Engineer: A glycine at the very tip of the chain marks this site on thiamine biosynthesis protein ThiS, from a Deltaproteobacteria bacterium. The binder is a nanobody, and both chains are numbered sequentially, without an antibody scheme.

Target: MRSQGLSEETLSIRVNGDLRPLAGGSTIADLLNELGLGARRMAIAVNRCVIPRSRYGEHLLEAGDRVEILEAVGGG

Starting nanobody: QVQLVESGGGLVQTGGSLRLSCAASGRTSSIYGVGWFRQAPGKEREFVSSIIWSDGTTFYANSVKGRFTISRDNAKNTVYLQMNSLKAEDTAVYYCAAGPGPSSVMPFDDLYDYWGQGTQVTVSS

Structure prediction before any mutation:
Amino acid sequence: MRSQGLSEETLSIRVNGDLRPLAGGSTIADLLNELGLGARRMAIAVNRCVIPRSRYGEHLLEAGDRVEILEAVGGG
Amino acid sequence: QVQLVESGGGLVQTGGSLRLSCAASGRTSSIYGVGWFRQAPGKEREFVSSIIWSDGTTFYANSVKGRFTISRDNAKNTVYLQMNSLKAEDTAVYYCAAGPGPSSVMPFDDLYDYWGQGTQVTVSS
């Protein structure tokens, strides 16, 4: 039996201080795509813990998560 | 233990420029990131800019993008903040801060381990 109640699972998270609804089962990568930031270099923290880019596709966001997103500029 | 000393603050007219320096000493090999924060009278301390020590990747608050440039000179263990097109709202005490982990580029001041004493920047209209 497989059931995914996507329409019935809506989470509330904070992104840079603003409340945002998010579908249950969403990853950091999914959030970035919704925000139009998916191709950009970022520094991202969830609940004040930095999450490396290699884990964006696997890190599931949960209700109440506090996400901080900072876009990178330059670098070598 | 890391020591940080800021310099380069002063009085400048609107539209002018200043370059701040943050000289690091001590166990500088442990530094991952360096950030600049500022605090105006009666306001909370706010993030300005940060840099990853090893590869030079930089981050900026929206209010300073295009006007401020953070850079580093690893031979001198020094980080710079070039501030151009200064506005009255840039008036503040500027602090450099550093830390050993990836959170030391984020805008959370309590996640930086080492702090300088600050340098005053005053922008007159």

What does the site look like?

Analyst: The target offers a strand surface bearing Ala43, Ala45, Glu68 and Leu70, loops carrying Arg41, Arg48 and Val50, and a tail running through Val73 to that glycine, Gly76. The nanobody meets it mainly with CDR2 and CDR3. Every structure and binding effect here is computed, not measured.

Engineer: Each step makes swaps in the parent, the best nanobody so far. What does p.Asp110Gly do?

Analyst: Asp110, in CDR3, forms a salt bridge with the target's Arg48. The swap is predicted to impair binding greatly, and no reliable pose emerges. Glycine removes the charge and loosens the backbone, either of which could matter in this parent.

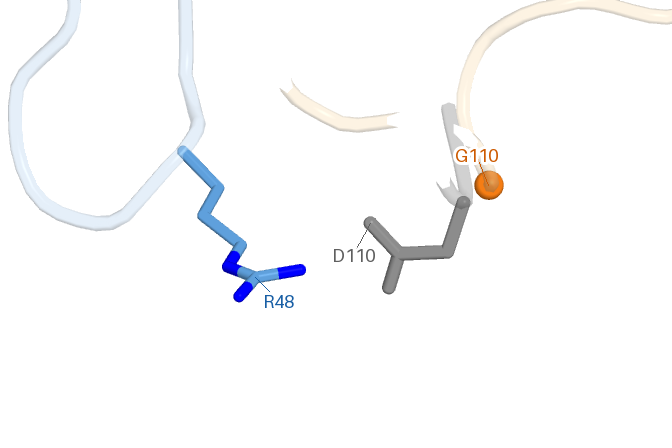
The p.Asp110Gly swap beside target Arg48, with the old side chain gray, the new one orange and target residues blue. These views use one predicted model apiece and draw its polar contacts as dashes; some don't hold up in repeat predictions, and the text doesn't count them.

Engineer: And p.Phe59Val + p.Met106Arg?

Analyst: Phe59 in CDR2 lies against the target's Ala43, Leu70, Glu71 and Ala72, and Met106 in CDR3 against its Ala43, Ile44 and Glu68. The pair ranks far worse, with no dependable placement. Shrinking the ring and bringing charge to a largely nonpolar patch are both plausible costs.

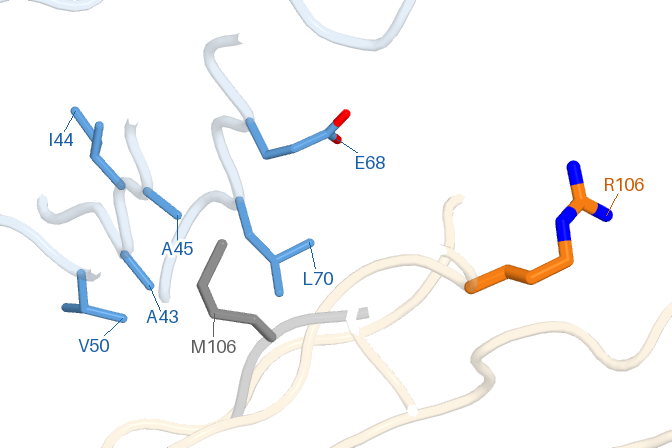
The p.Met106Arg swap laid onto the parent's pose, with target Ala43, Ile44, Ala45, Val50, Glu68 and Leu70.

Engineer: What about p.Asp55Ser + p.Asp110His?

Analyst: Asp55 in CDR2 has a backbone hydrogen bond to the target's Gly76, and Asp110 pairs with its Arg48. Computed binding goes down sharply, and the pose is uncertain. Serine could keep a backbone bond, whereas histidine cannot replace a negative charge, so I suspect position 110, though the swaps are not separated.

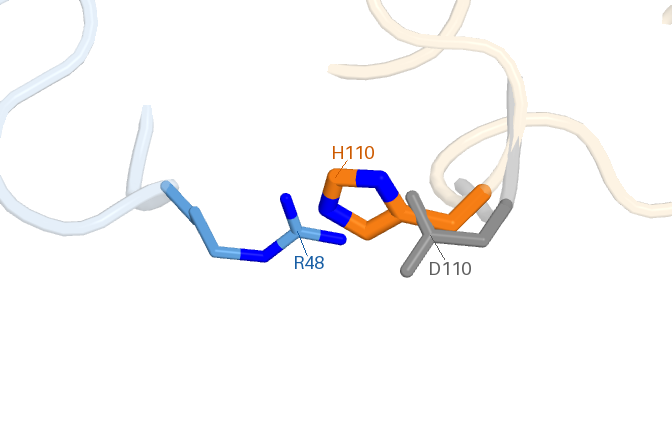
The p.Asp110His swap laid onto the parent's pose near target Arg48.

Engineer: How does p.Ile52Arg + p.Thr57Val fare?

Analyst: Both are in CDR2, where Ile52 has no consistent target contact and Thr57 hydrogen-bonds to the target's Arg41. The predicted effect is strongly negative, without a trustworthy pose. Valine lacks the hydroxyl, and a long, charged arginine may disturb the loop.

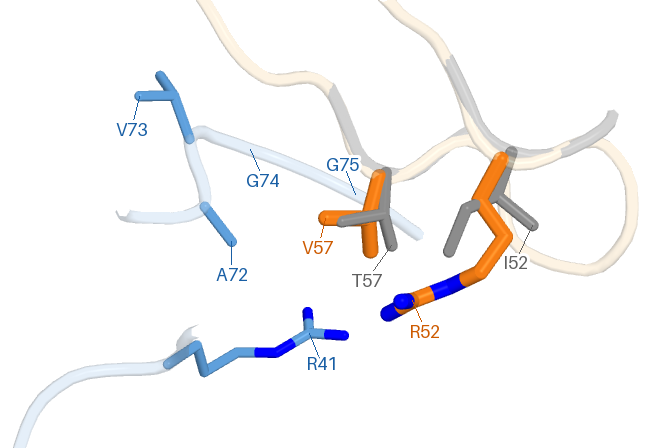
The p.Ile52Arg and p.Thr57Val swaps laid onto the parent's pose, with target Arg41 and Ala72 through Gly75.

Engineer: Take p.Asp55Gly + p.Phe59Ser.

Analyst: Asp55 holds the target's Gly76 by the backbone, and Phe59 covers the patch around its Ala43 and Leu70. This comes out far behind in the prediction, with no convincing complex. Serine would probably leave that patch bare, and glycine may also slacken CDR2.

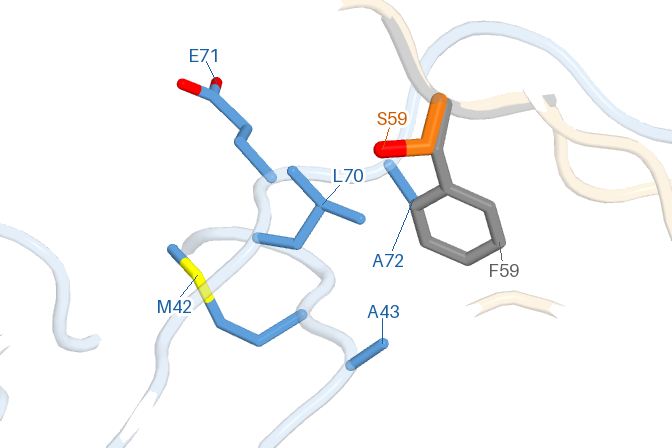
The p.Phe59Ser swap laid onto the parent's pose, with target Met42, Ala43, Leu70, Glu71 and Ala72.

Engineer: What happens with p.Gly56Ser + p.Ser103Glu?

Analyst: Gly56 in CDR2 grazes the target's Gly75, and Ser103 in CDR3 only brushes its Val50. The pair is predicted to improve binding and becomes the parent. Ser56 makes no lasting contact, while Glu103 rests against Val50. Glutamate's longer reach is a plausible reason, but neither swap is tested alone.

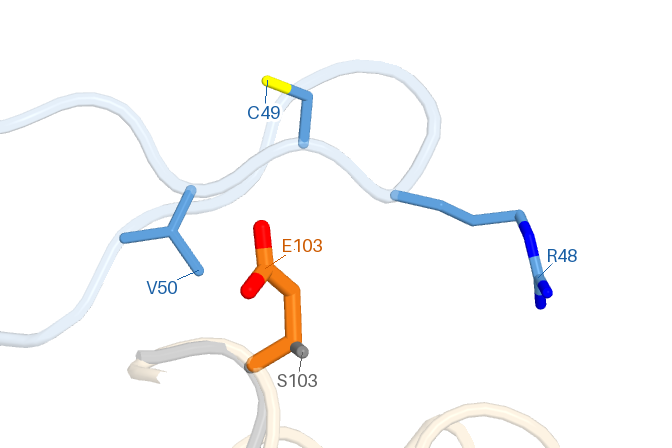
The p.Ser103Glu swap with target Arg48, Cys49 and Val50.

Engineer: And p.Thr58Glu on that parent?

Analyst: Thr58 in CDR2 hydrogen-bonds to the backbone of the target's Val73 through both its own backbone and its side chain. The variant ranks better and is carried forward. Glu58 keeps the backbone bond and lies against Val73. The nanobody's Asp55 and Thr57 let go of target Arg41, Thr57 settles on target Ala72, and Glu103 gains a hydrogen bond to the backbone of target Val50. The benefit may come from this wider reseating.

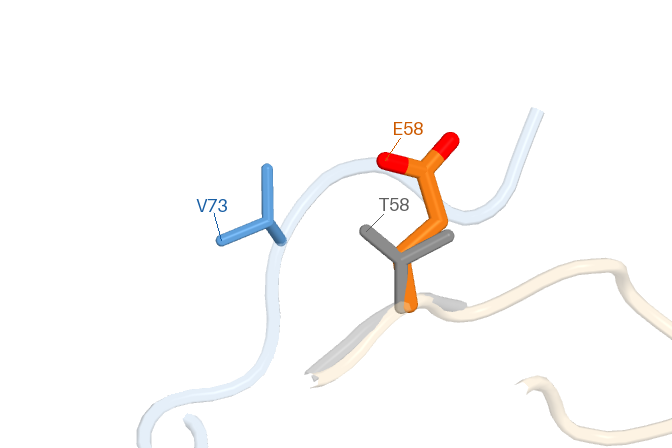
The p.Thr58Glu swap beside target Val73.

Engineer: What of p.Glu103Trp + p.Met106Trp?

Analyst: Glu103 has that bond and its packing at the target's Val50, and Met106 now nestles among target Ala43, Ala45, Val50, Glu68 and Leu70. Computed binding drops steeply, and no pose is credible. The rigid rings may be too bulky, and tryptophan cannot accept a hydrogen bond as glutamate does.

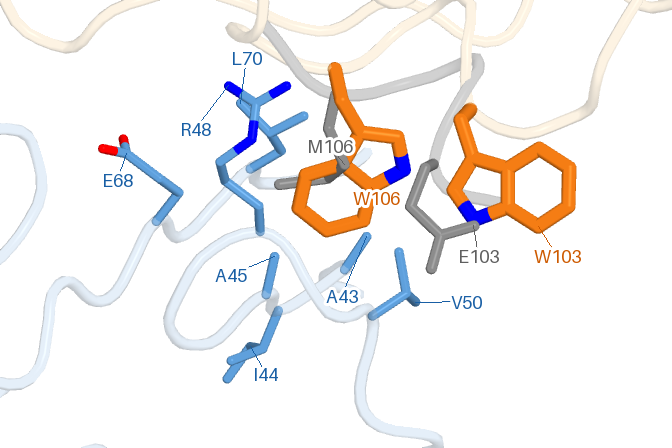
The p.Glu103Trp and p.Met106Trp swaps with target Ala43, Ile44, Ala45, Arg48, Val50, Glu68 and Leu70.

Engineer: How about p.Glu58Ile?

Analyst: Glu58 bonds to the target's Val73 through the backbone and packs against it. The swap ranks worse. Ile58 keeps the bond but not the packing, and the Thr57 contact with target Ala72 and the Glu103 bond to target Val50 both go. A branched side chain may fit less well than a flexible one, even beside a nonpolar valine.

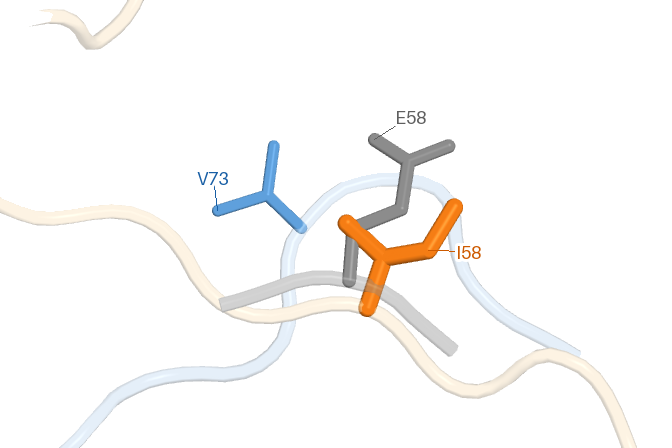
The p.Glu58Ile swap beside target Val73.

Engineer: And p.Phe108Asp?

Analyst: Phe108 in CDR3 sits against the target's Ala45, Arg48 and Glu68. The predicted effect is negative and large, leaving no reliable pose. Aspartate might seem a partner for Arg48, but it gives up the ring's broad surface and probably brings like charge near Glu68.

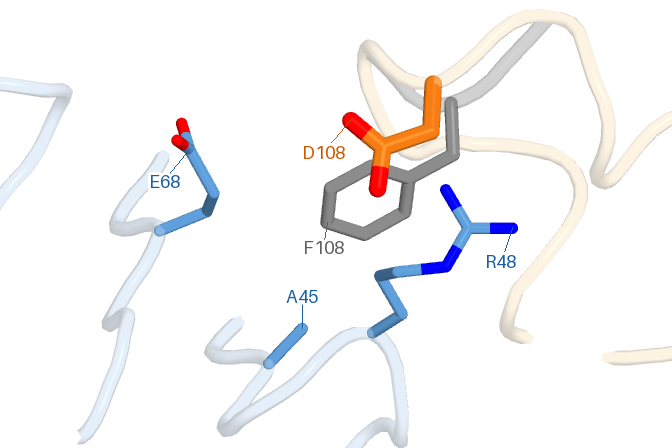
The p.Phe108Asp swap laid onto the parent's pose, with target Ala45, Arg48 and Glu68.

Engineer: What does p.Asp110Thr give?

Analyst: Asp110 is still salt-bridged to the target's Arg48. The variant falls far behind in the prediction. Thr110 hydrogen-bonds to Arg48, but the nanobody's Leu111 leaves that arginine, Pro102 leaves target Val50, and Glu103 loses its bond there. In this setting, a neutral hydrogen bond seems insufficient to hold CDR3 in place.

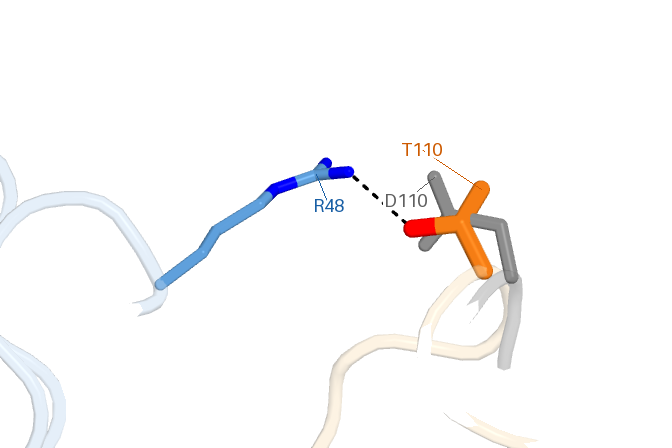
The p.Asp110Thr swap beside target Arg48.

Engineer: And combined, as p.Ser56Asn + p.Asp110Thr?

Analyst: Ser56 skims the target's Val73 and Gly75, and Asp110 has its bridge to Arg48. This ranks far worse too. Asn56 stays just as peripheral, Thr110 again hydrogen-bonds to Arg48, and Leu111 again loses its packing. Threonine alone produces a large predicted loss, so it probably explains this one.

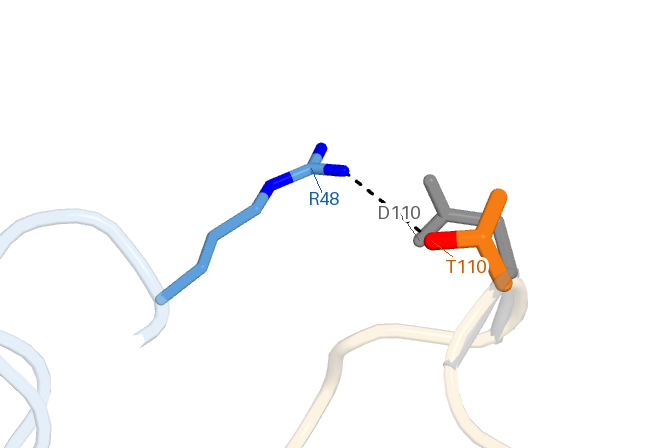
The p.Asp110Thr swap of this pair, with target Arg48.

Engineer: What about p.Leu111Trp?

Analyst: Leu111 in CDR3 leans on the target's Arg48. The swap is predicted to impair binding severely. Trp111 reaches target Ala45 as well as Arg48, but Glu58 loses its packing on target Val73, Glu103 its bond to Val50, and Met106 its contact with Leu70. The large ring may pry the rest of the interface out of position.

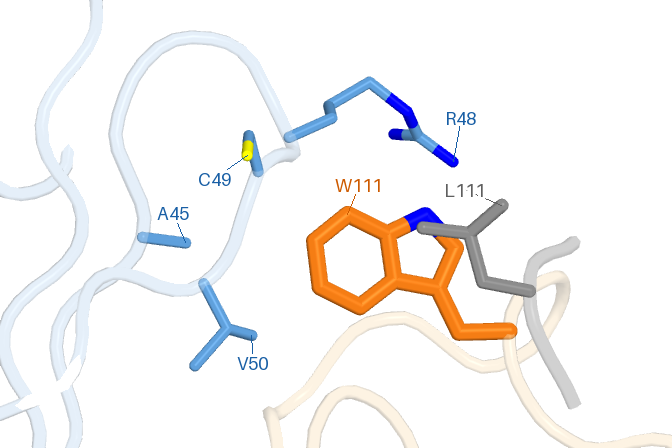
The p.Leu111Trp swap with target Ala45, Arg48, Cys49 and Val50.

Engineer: How does p.Glu58Asp + p.Pro102Asn do?

Analyst: Glu58 holds the target's Val73, and Pro102 in CDR3 rests on its Val50. Computed binding goes down a long way. Asp58 keeps the backbone bond and adds one to target Gly74, but no longer packs on Val73. Asn102 still touches Val50, while Glu103 loses hold of it. Asp55 regains target Arg41, and Thr57 leaves Ala72. A shorter acid or a less rigid CDR3 could be responsible.

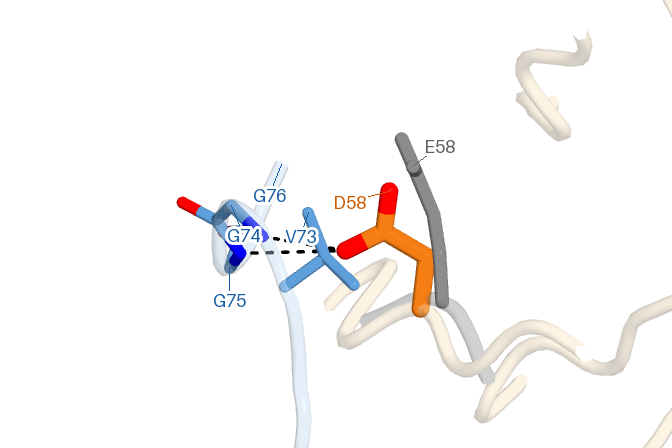
The p.Glu58Asp swap with target Val73, Gly74, Gly75 and Gly76.

Engineer: And p.Phe59Tyr + p.Asp110Glu?

Analyst: Phe59 covers the target's Ala43, Leu70, Glu71 and Ala72, and Asp110 pairs with its Arg48. The predicted effect is negative. Yet Tyr59 keeps the same neighbors, Glu110 keeps the bridge and adds packing on Arg48, and the nanobody's Pro107 gains target Glu68. The contacts do not explain the decline.

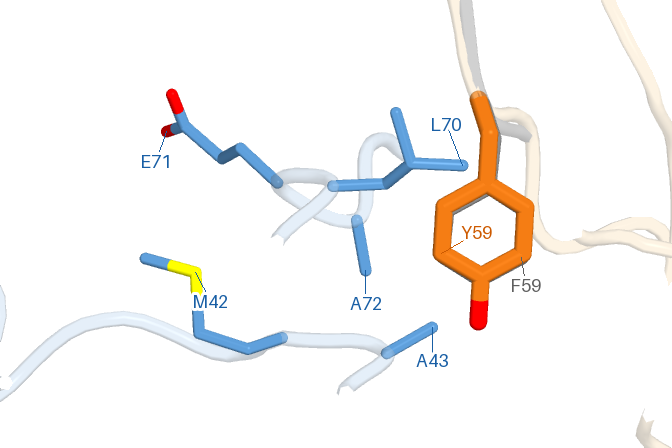
The p.Phe59Tyr swap with target Met42, Ala43, Leu70, Glu71 and Ala72.

Engineer: What comes of p.Asp110Gly + p.Leu111Lys?

Analyst: Both old residues meet the target's Arg48, Asp110 by its salt bridge and Leu111 by packing. The pair comes out ahead in the prediction and becomes the parent. Gly110 hardly reaches Arg48, Lys111 packs against it, and Glu103 gains target Cys49. Glycine's freedom may let the loop settle with lysine's hydrocarbon stem along the arginine.

Engineer: How does that square with p.Asp110Gly alone?

Analyst: That large predicted loss arises in the starting design, which also differs at positions 56, 58 and 103, so lysine cannot take sole credit. The salt bridge is apparently dispensable in some settings.

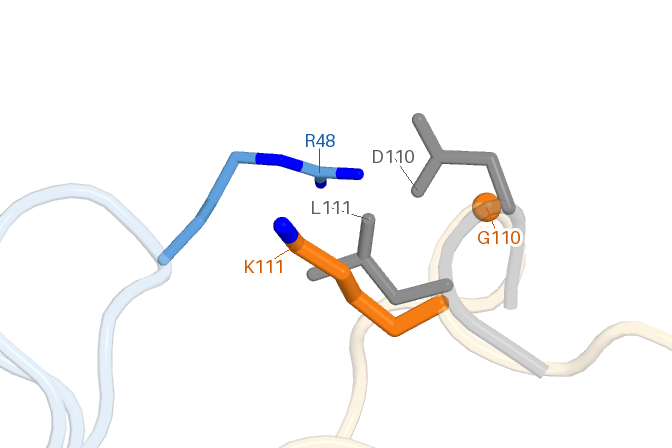
The p.Asp110Gly and p.Leu111Lys swaps beside target Arg48.

Engineer: What about p.Phe59Met + p.Glu103Met?

Analyst: Phe59 spans its usual patch, and Glu103 touches the target's Cys49 and Val50, bonding to the latter's backbone. The variant ranks much worse. Met59 retains only target Leu70 and Ala72. Met103 lies against Arg48 and Val50 without the hydrogen bond, and Met106 picks up target Ile44. Nonpolar contact alone probably cannot replace the ring's breadth, the polar bond, or both.

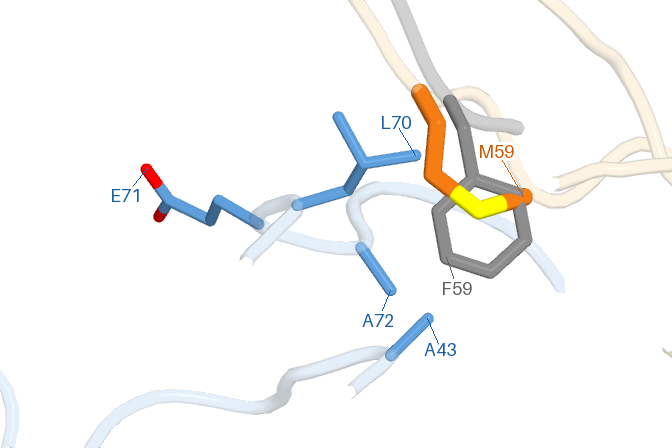
The p.Phe59Met swap with target Ala43, Leu70, Glu71 and Ala72.

Engineer: And p.Glu58Pro?

Analyst: Glu58 has its backbone bond and packing at the target's Val73. The swap is predicted to impair binding heavily. Pro58 keeps both kinds of contact, so these do not explain it. Thr57 leaves target Ala72 and, with Asp55, returns to target Arg41, which suggests that proline's constrained backbone reshapes CDR2.

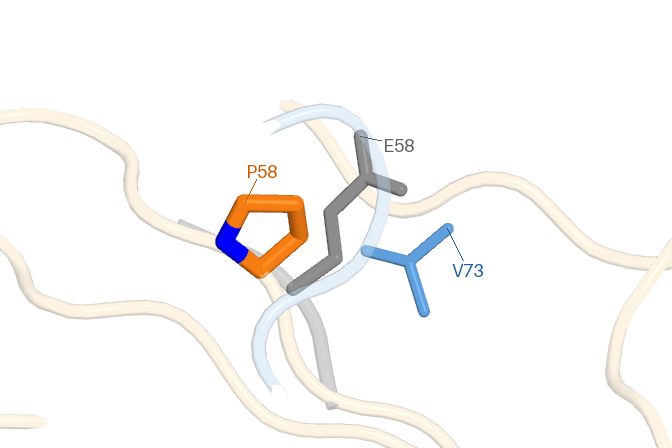
The p.Glu58Pro swap beside target Val73.

Engineer: What does p.Thr57His + p.Pro107Lys do?

Analyst: Thr57 rests on the target's Ala72, and Pro107 in CDR3 on its Leu70. Computed binding goes down markedly. His57 hydrogen-bonds to target Arg41 and touches Gly74 and Gly75, Lys107 forms a salt bridge with target Glu68, and framework Tyr60 meets target Val73. These gains may not repay the lost nonpolar contacts and proline's stiffness.

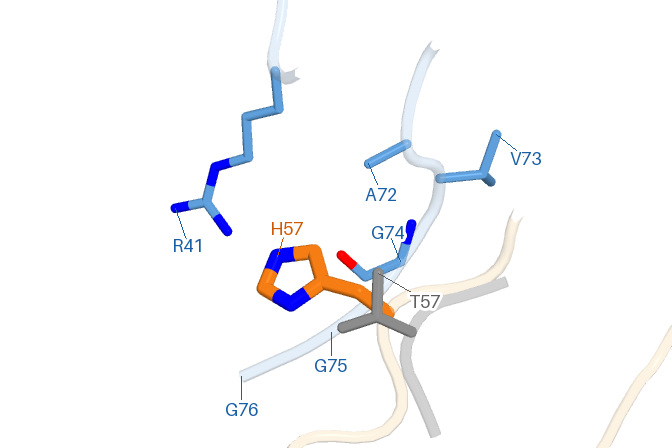
The p.Thr57His swap with target Arg41 and Ala72 through Gly76.

Engineer: Which design is best overall?

Analyst: The one carrying p.Gly56Ser + p.Thr58Glu + p.Ser103Glu + p.Asp110Gly + p.Leu111Lys. It ranks far better than the start, and its predicted interface is confident.

Final nanobody: QVQLVESGGGLVQTGGSLRLSCAASGRTSSIYGVGWFRQAPGKEREFVSSIIWSDSTEFYANSVKGRFTISRDNAKNTVYLQMNSLKAEDTAVYYCAAGPGPESVMPFDGKYDYWGQGTQVTVSS

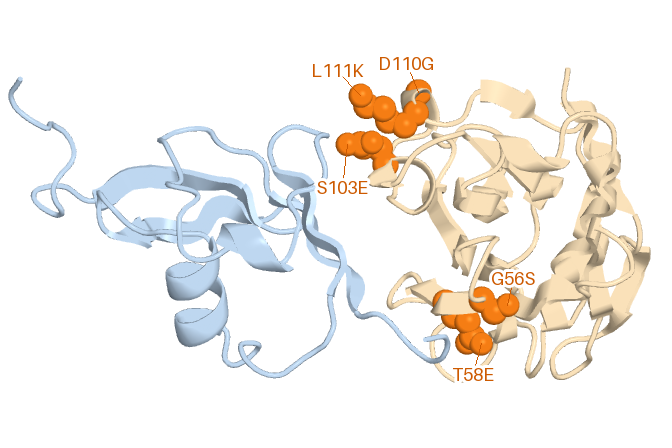
The final complex, with the target pale blue, the nanobody pale orange and side chains that differ from the start as orange spheres.

Engineer: So what does this target want from a binder?

Analyst: The predictions favor nonpolar cover for the target's Ala43, Ala45 and Leu70. The nanobody supplies it with aromatic rings at Phe59 and Phe108, a flexible Met106, and Pro107, helped by framework Phe47. Of these, only Phe108 is changed alone, so the case for the others is less direct.

At the edges, they favor long, flexible acids, with Glu58 along the target's Val73 and Glu103 bonding to the backbone of its Val50, where Pro102 also packs. A small Thr57 suits target Ala72, and framework Lys65 pairs with target Glu71. Target Arg48 is served either by Asp110 with Leu111 or, better in this background, by Gly110 with Lys111.

They disfavor small or charged replacements for the central rings, tryptophans in the CDR3 positions tried, and branched or rigid residues at position 58. They also disfavor new contacts, even salt bridges, that come at the expense of the existing fit.